# Substitutions in a minibinder against a DUF7660 protein

This site on the DUF7660 domain-containing protein from *Nonomuraea glycinis* poses a mixed chemical problem. Its helices expose glycines, which offer no side chain to grip, among aromatic and aliphatic groups and several acids. A binder has to cover the nonpolar surface without cutting those acids off from water or a polar partner.

Target sequence: MDLVTDTERIVTREDLANFVAALAAAADSPEVDEWENNNLPRFLDGLSGWLYGMRGYFVNQGLNEPEQPSWKLVGEMLAAATLYE

Starting binder, 92 residues: SEEETEEELEELLEGMPPKLAERVKQLWLDLLYAYQIGEKEAIEALKKIFKEEAGEELSEEEAEKLLEKIKEIAKKMRRARKKRYREEAEEQ

A model of the two together, with the target as the first chain:
């Protein structure tokens, strides 16, 4: 799967659900070996670390951090969790 | 440390004209926070930045080597920041 392209397409809750299903399928396949964070403890640690630093992600884009996450942002944090060491 | 990593970035940029250094630093920031830039895209960005700001045509190999250095520095910074976040969380 292409994480950049696939997260860009997320608008609705259903889009996010489809993205997460694809991510789960990738995790259950040889594709998971391409992830820096390729097991549950590392994935959750990566997600946590990215969330702690998420303000910088928005500031680098010239944006304010939103008060509530969009469905797209939820997908983006899950994609980041695969590689944010 | 975050400070040591910032020094590494500044050393990498030291030989570059100011406008070139600014745009390379912005690419580093994009890589630091965003998983959204693929390797091919980043290589092409470096080639474009060097041509536009310095009139220099980077070879594919030169761009790849520079990108690897930029990515390594970004990875060190992410690790240093994650360590600080964890220490702050434990103090709460």
């Amino acid at each position: 799967m292409d994480l950049v392209t696939d997260t860009e397409r997320i608008v609705t809750r259903e889009d996010l659900a489809n993205f997460v299903a694809a991510l789960a399928a990738a995790a259950d396949s040889p594709e998971v070996d391409e992830w820096e964070n390729n097991n549950l403890p590392r994935f959750l640690d990566g997600l946590s670390g990215w969330l702690y630093g998420m303000r910088g992600y928005f500031v680098n884009q010239g944006l304010n951090e939103p008060e509530q996450p969009s469905w797209k942002l939820v997908g983006e944090m899950l994609a980041a969790a695969t590689l944010y060491e | 440390s975050e400070e040591e990593t910032e020094e590494e970035l500044e050393e990498l940029l030291e030989g570059m004209p100011p406008k070139l250094a600014e745009r390379v630093k912005q690419l580093w920031l994009d890589l630091l926070y965003a998983y959204q830039i693929g390797e091919k895209e980043a290589i092409e960005a470096l080639k474009k930045i060097f041509k536009e700001e310095a009139g220099e045509e980077l070879s594919e190999e030169e761009a790849e080597k520079l990108l690897e250095k930029i990515k390594e520095i970004a990875k060190k910074m992410r690790r240093a920041r994650k360590k600080r976040y964890r220490e702050e969380a434990e103090e709460q």

All structures and binding changes here are computed, and none is confirmed by measurement. Each variant is built from, and compared with, the parent sequence, meaning the best design up to that point. Target residues are always labelled as such, and all others belong to the binder.

## Y to H at position 35 and R to H at position 78

The predicted effect of this pair is unfavorable for binding. In the parent sequence, loop residue Y35 has no stable partner, while R78 in helix 4 rests against target Y84. The variant cannot be placed reliably on the target, so its contacts offer no explanation. Neither substitution is kept.

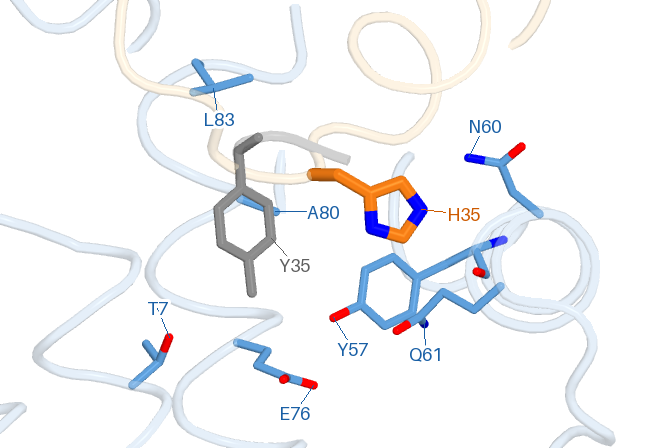
Y to H at position 35, with the old side chain gray, the new one orange, and target residues, including Y57, A80 and L83, blue. Each close-up shows one of several predicted models, with close polar atoms joined by dashes; the discussion ignores those that don't recur across predictions.

## Y to L at position 35 and R to K at position 86

This change seems to hurt predicted binding badly. R86 in helix 4 forms a salt bridge with target D45. Lysine retains the charge but has less reach and fewer hydrogen-bond donors. Without a dependable model of the complex, the loss cannot be assigned to either position, and the starting design stays.

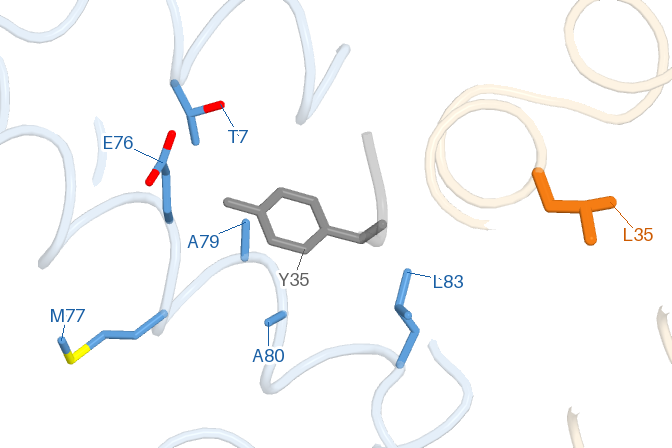
Y to L at position 35, overlaid on the earlier design's pose, with target E76, A79, A80 and L83.

## Y to P at position 35 and R to Y at position 86

Together, these substitutions are predicted to help binding greatly. Unlike Y35, P35 settles against target L83 and Y84. Y86 replaces the salt bridge to target D45 with a hydrogen bond and also lies against target Y52. Meanwhile, Q36 moves from target V4 to target L3, A79 and A80.

Proline may hold the loop in a shape that fits this nonpolar patch, and tyrosine suits a spot where an acid adjoins an aromatic ring. Their separate contributions are unknown. Both enter the parent sequence.

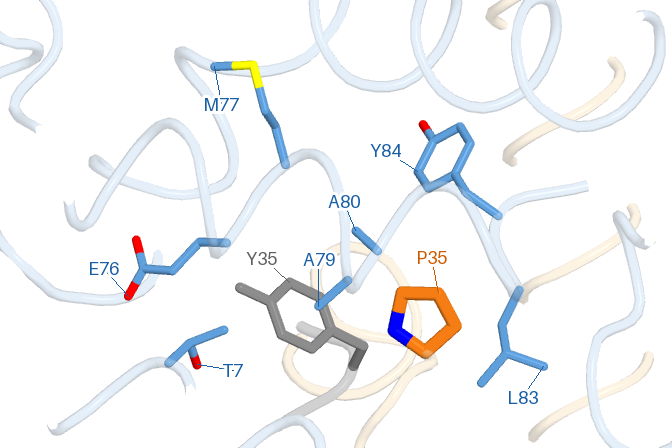
Y to P at position 35, with target A79, A80, L83 and Y84.

## K to R at position 82 and Y to F at position 86

In this variant, interaction with the target is expected to be strongly disfavored. K82 in helix 4 pairs with target D45, touches target G49 and E85, and hydrogen-bonds to the latter's backbone. R82 keeps the first two partners and adds a bond to the backbone of target D45, but loses target E85. F86, lacking the hydroxyl, holds neither target D45 nor Y52. Either loss could matter, and both substitutions are dropped.

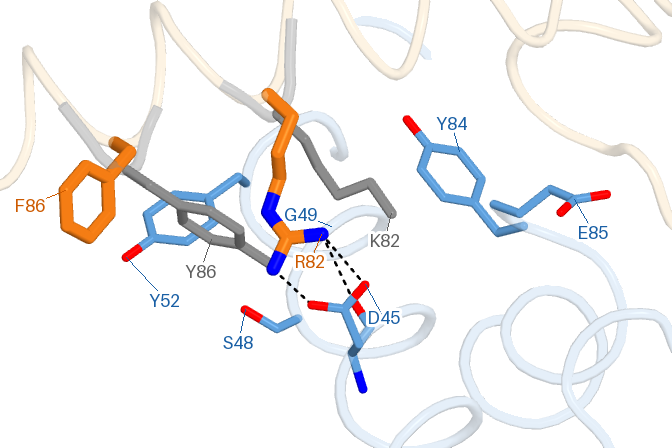
K to R at position 82 and Y to F at position 86, with target D45, G49, Y52 and E85.

## R to L at position 78

Compared with the parent sequence, this variant is predicted to be much the weaker binder. R78 lies against target Y84, whereas the leucine variant finds no convincing placement. A short, branched, neutral side chain may lack the reach or charge needed near the target's acidic C terminus. R78 stays.

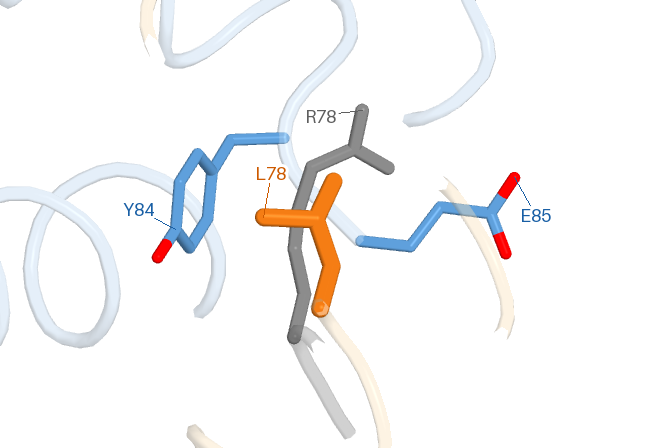
R to L at position 78, with target Y84 and E85.

## Y to L at position 85

The computed effect is strongly unfavorable for binding. Y85 in helix 4 covers target Y52 and G53. Leucine reaches only target Y52, and K82 also loses contact with target G49. Glycine leaves the helix backbone exposed, and a flat ring probably covers that surface better than a branched chain. Y85 is retained.

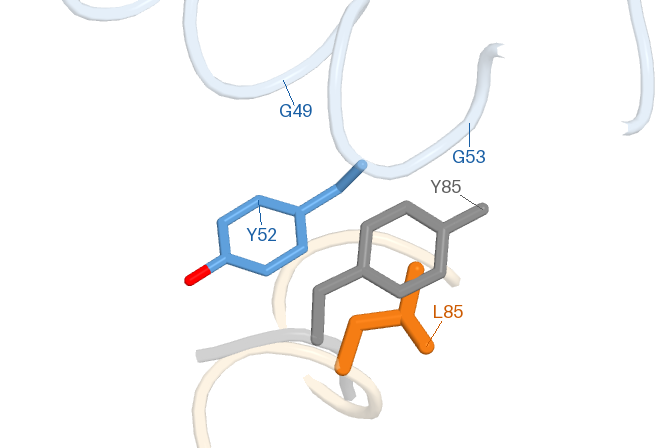
Y to L at position 85, with target G49, Y52 and G53.

## L to Q at position 29 and R to Y at position 79

In the prediction, this change hurts considerably. Position 29 in helix 2 only grazes target N60 with either side chain. In helix 4, the salt bridge from R79 to target E85 gives way to a marginal tyrosine contact, although K82 gains packing against target D45. The lost charge pair is a plausible cause, but this variant does not isolate it. Neither substitution is carried forward.

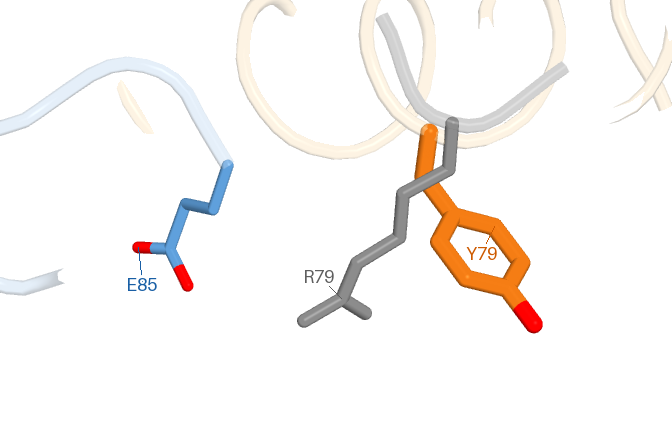
R to Y at position 79, with target E85.

## P to S at position 35 and R to N at position 79

This pair seems to do great harm to modelled binding. It removes both the proline that sits against target L83 and Y84 and the arginine that pairs with target E85. A looser loop and weaker charge attraction could each contribute, though there is no trustworthy bound structure to check. The parent sequence is unchanged.

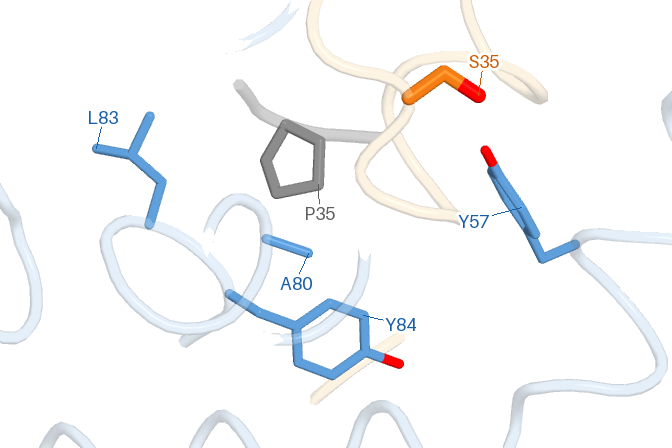
P to S at position 35, overlaid on the earlier design's pose, with target Y57, A80, L83 and Y84.

## Y to F at position 85

With this substitution, interaction is predicted to be disfavored. Phenylalanine covers target Y52 and G53 just as tyrosine does, so the contacts do not explain the hydroxyl's value. The penalty is smaller than with leucine, which suggests that the ring supplies part of what this position needs. Y85 stays.

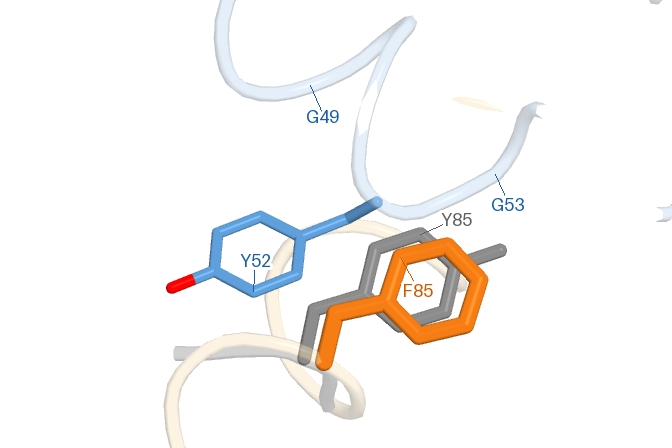
Y to F at position 85, with target G49, Y52 and G53.

## E to R at position 41

This variant is predicted to bind more strongly than the parent sequence. E41 in helix 3 makes no lasting contact. R41 reaches the target's N-terminal segment, forming a salt bridge with target D2, lying against target V4 and hydrogen-bonding to target T5. R78 also gains contact with target E85.

Reversing the charge probably turns an unhelpful acid into a partner for the aspartate, while arginine's long stem supplies nonpolar contact. R41 joins the parent sequence.

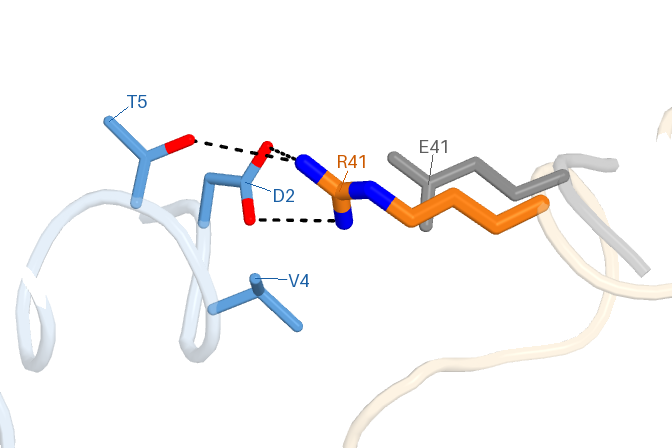
E to R at position 41, with target D2, V4 and T5.

## L to Q at position 29

The predicted effect is roughly neutral for binding. Both side chains merely brush target N60, and L29 is kept. This points to position 79 as the source of the earlier loss when the two changed together, although the parent sequence has since gained R41.

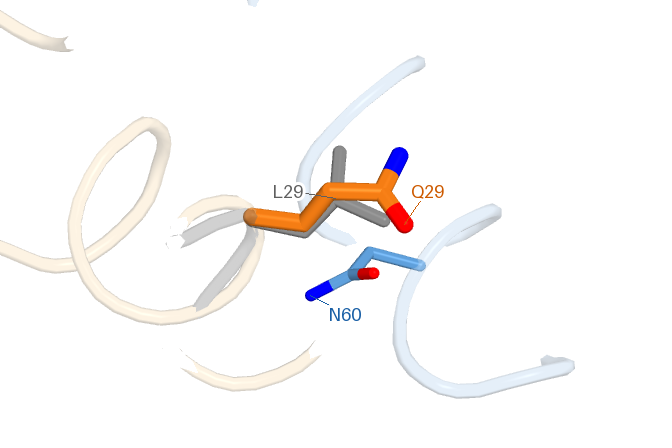
L to Q at position 29, with target N60.

## K to R at position 75 and R to E at position 79

This change is predicted to hurt. K75 in helix 4 both packs against target E85 and forms a salt bridge with it, while R75 keeps only the packing. R79 is by now just at the edge of that residue, and E79 has no stable contact. R78 gains a hydrogen bond to the backbone of target E85, but the lost bridge or the added negative charge may outweigh it. Both substitutions are discarded.

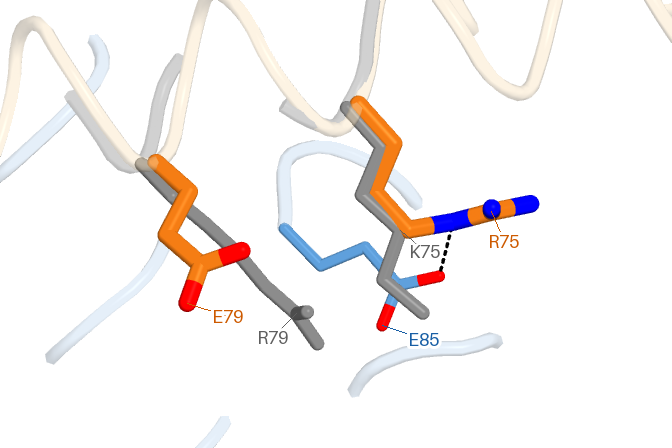
K to R at position 75 and R to E at position 79, with target E85.

## Y to R at position 33 and A to L at position 89

These substitutions seem to weaken computed binding severely. Y33 in helix 2 makes a backbone hydrogen bond with target W50 and lies across target G56, Y57 and N60. R33 keeps that bond, packs against target W50 and Y57, hydrogen-bonds to the latter and pairs with target E76. In helix 4, L89 loses alanine's faint contact with target Y52.

R81 picks up target G56 and N60, but Q26 and D30 lose their hydrogen bonds to target N60, as R41 does to target T5. The new contacts apparently fail to make up for those disrupted, and the pair is dropped.

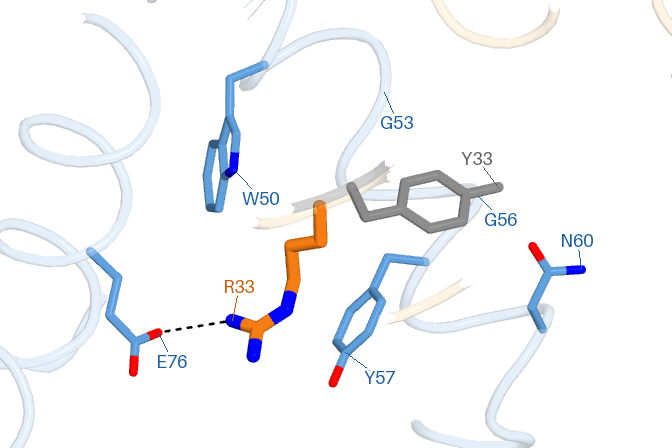
Y to R at position 33, with target W50, G56, Y57, N60 and E76.

## R to Y at position 78

Interaction is expected to be heavily disfavored in this variant. Y78 keeps arginine's contacts with target Y84 and E85, adds target G49, and hydrogen-bonds to the backbones of target G46 and W50. L31 gains a backbone hydrogen bond with target Y84, and P35 reaches target A80.

However, K75 leaves target E85 for a salt bridge with target E36. Losing positive charge around the target's C terminus may cost more than the added contacts return. R78 is retained.

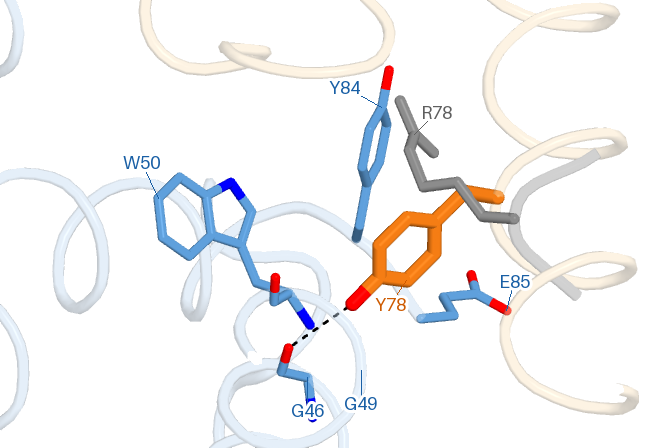
R to Y at position 78, with target G46, G49, W50, Y84 and E85.

## A to N at position 34 and I to V at position 37

This variant is modelled as a far weaker binder than the parent sequence. Both positions lie in the loop. N34 packs against target Y57, which alanine only skims, and position 37 remains marginal to target V4. R78 loses contact with target E85. These modest shifts do not readily explain so large a drop. Neither substitution is kept.

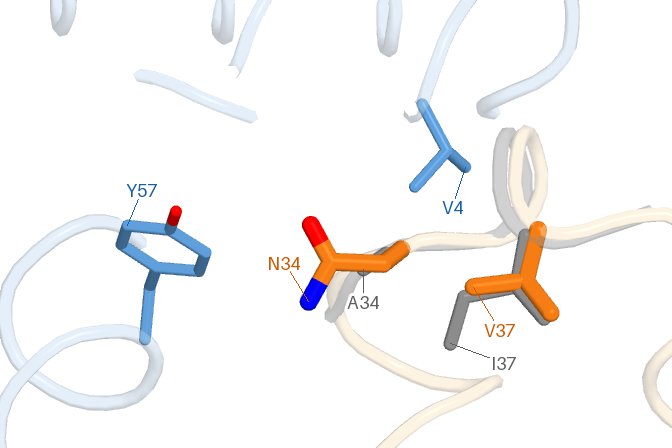
A to N at position 34 and I to V at position 37, with target V4 and Y57.

## Y to F at position 33 and R to E at position 78

The predicted effect is sharply unfavorable for binding. Y33, which contacts target W50, G56, Y57 and N60, loses its hydroxyl, and position 78 becomes acidic beside target Y84 and E85. Charge repulsion would fit the other results at position 78, but the bound arrangement is uncertain and F33 is not tested alone. The parent sequence stands.

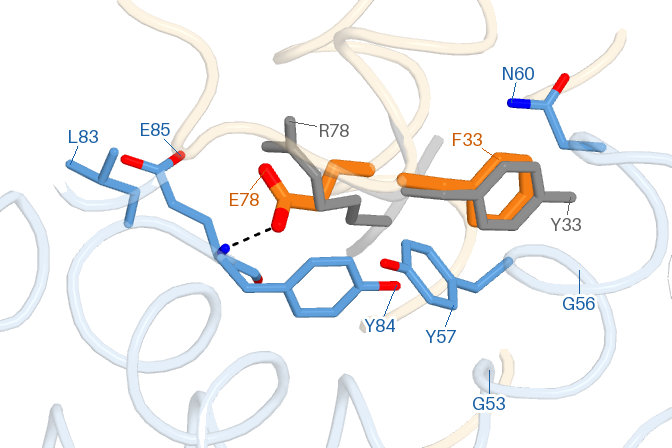
Y to F at position 33 and R to E at position 78, with target G56, Y57, N60, Y84 and E85.

## What the target wants from a binder

The best design carries Y to P at position 35, E to R at position 41 and R to Y at position 86. It is predicted to bind far better than the start, with a confidently modelled interface.

Final sequence: SEEETEEELEELLEGMPPKLAERVKQLWLDLLYAPQIGEKRAIEALKKIFKEEAGEELSEEEAEKLLEKIKEIAKKMRRARKKRYYEEAEEQ

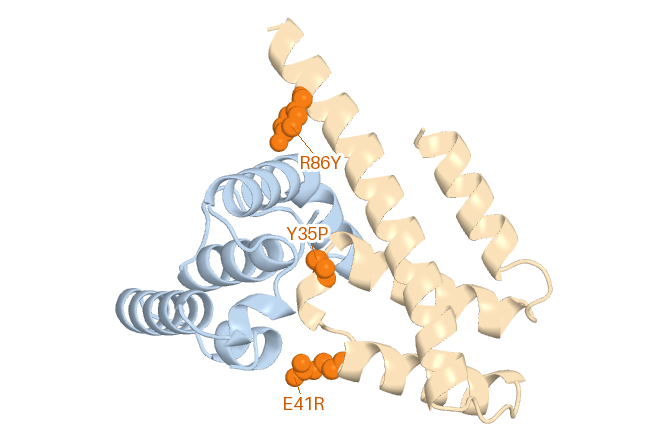
The final complex, with the target pale blue, the binder pale orange and side chains that differ from the start as orange spheres.

The predictions favor tyrosines along the target's glycine-bearing helix: Y33 over target G56 and Y57, Y85 over target Y52 and G53, and Y86 against target Y52, with hydrogen bonds to target D45 and S48. Polar Q26 and D30 hold target N60. In the loop, compact P35 fits target L83 and Y84, while Q36 covers target L3, A79 and A80.

They also favor long, positive side chains facing the acids: R41 at target D2, K82 at target D45, and K75 and R78 around target E85. Position 29 tolerates glutamine.

The predictions argue against leucine or tyrosine at position 78, and against leucine or phenylalanine at position 85. Replacing R79 also looks costly, though that evidence comes from paired substitutions. Neither a conservative swap nor a gain in contacts guarantees that predicted binding holds up.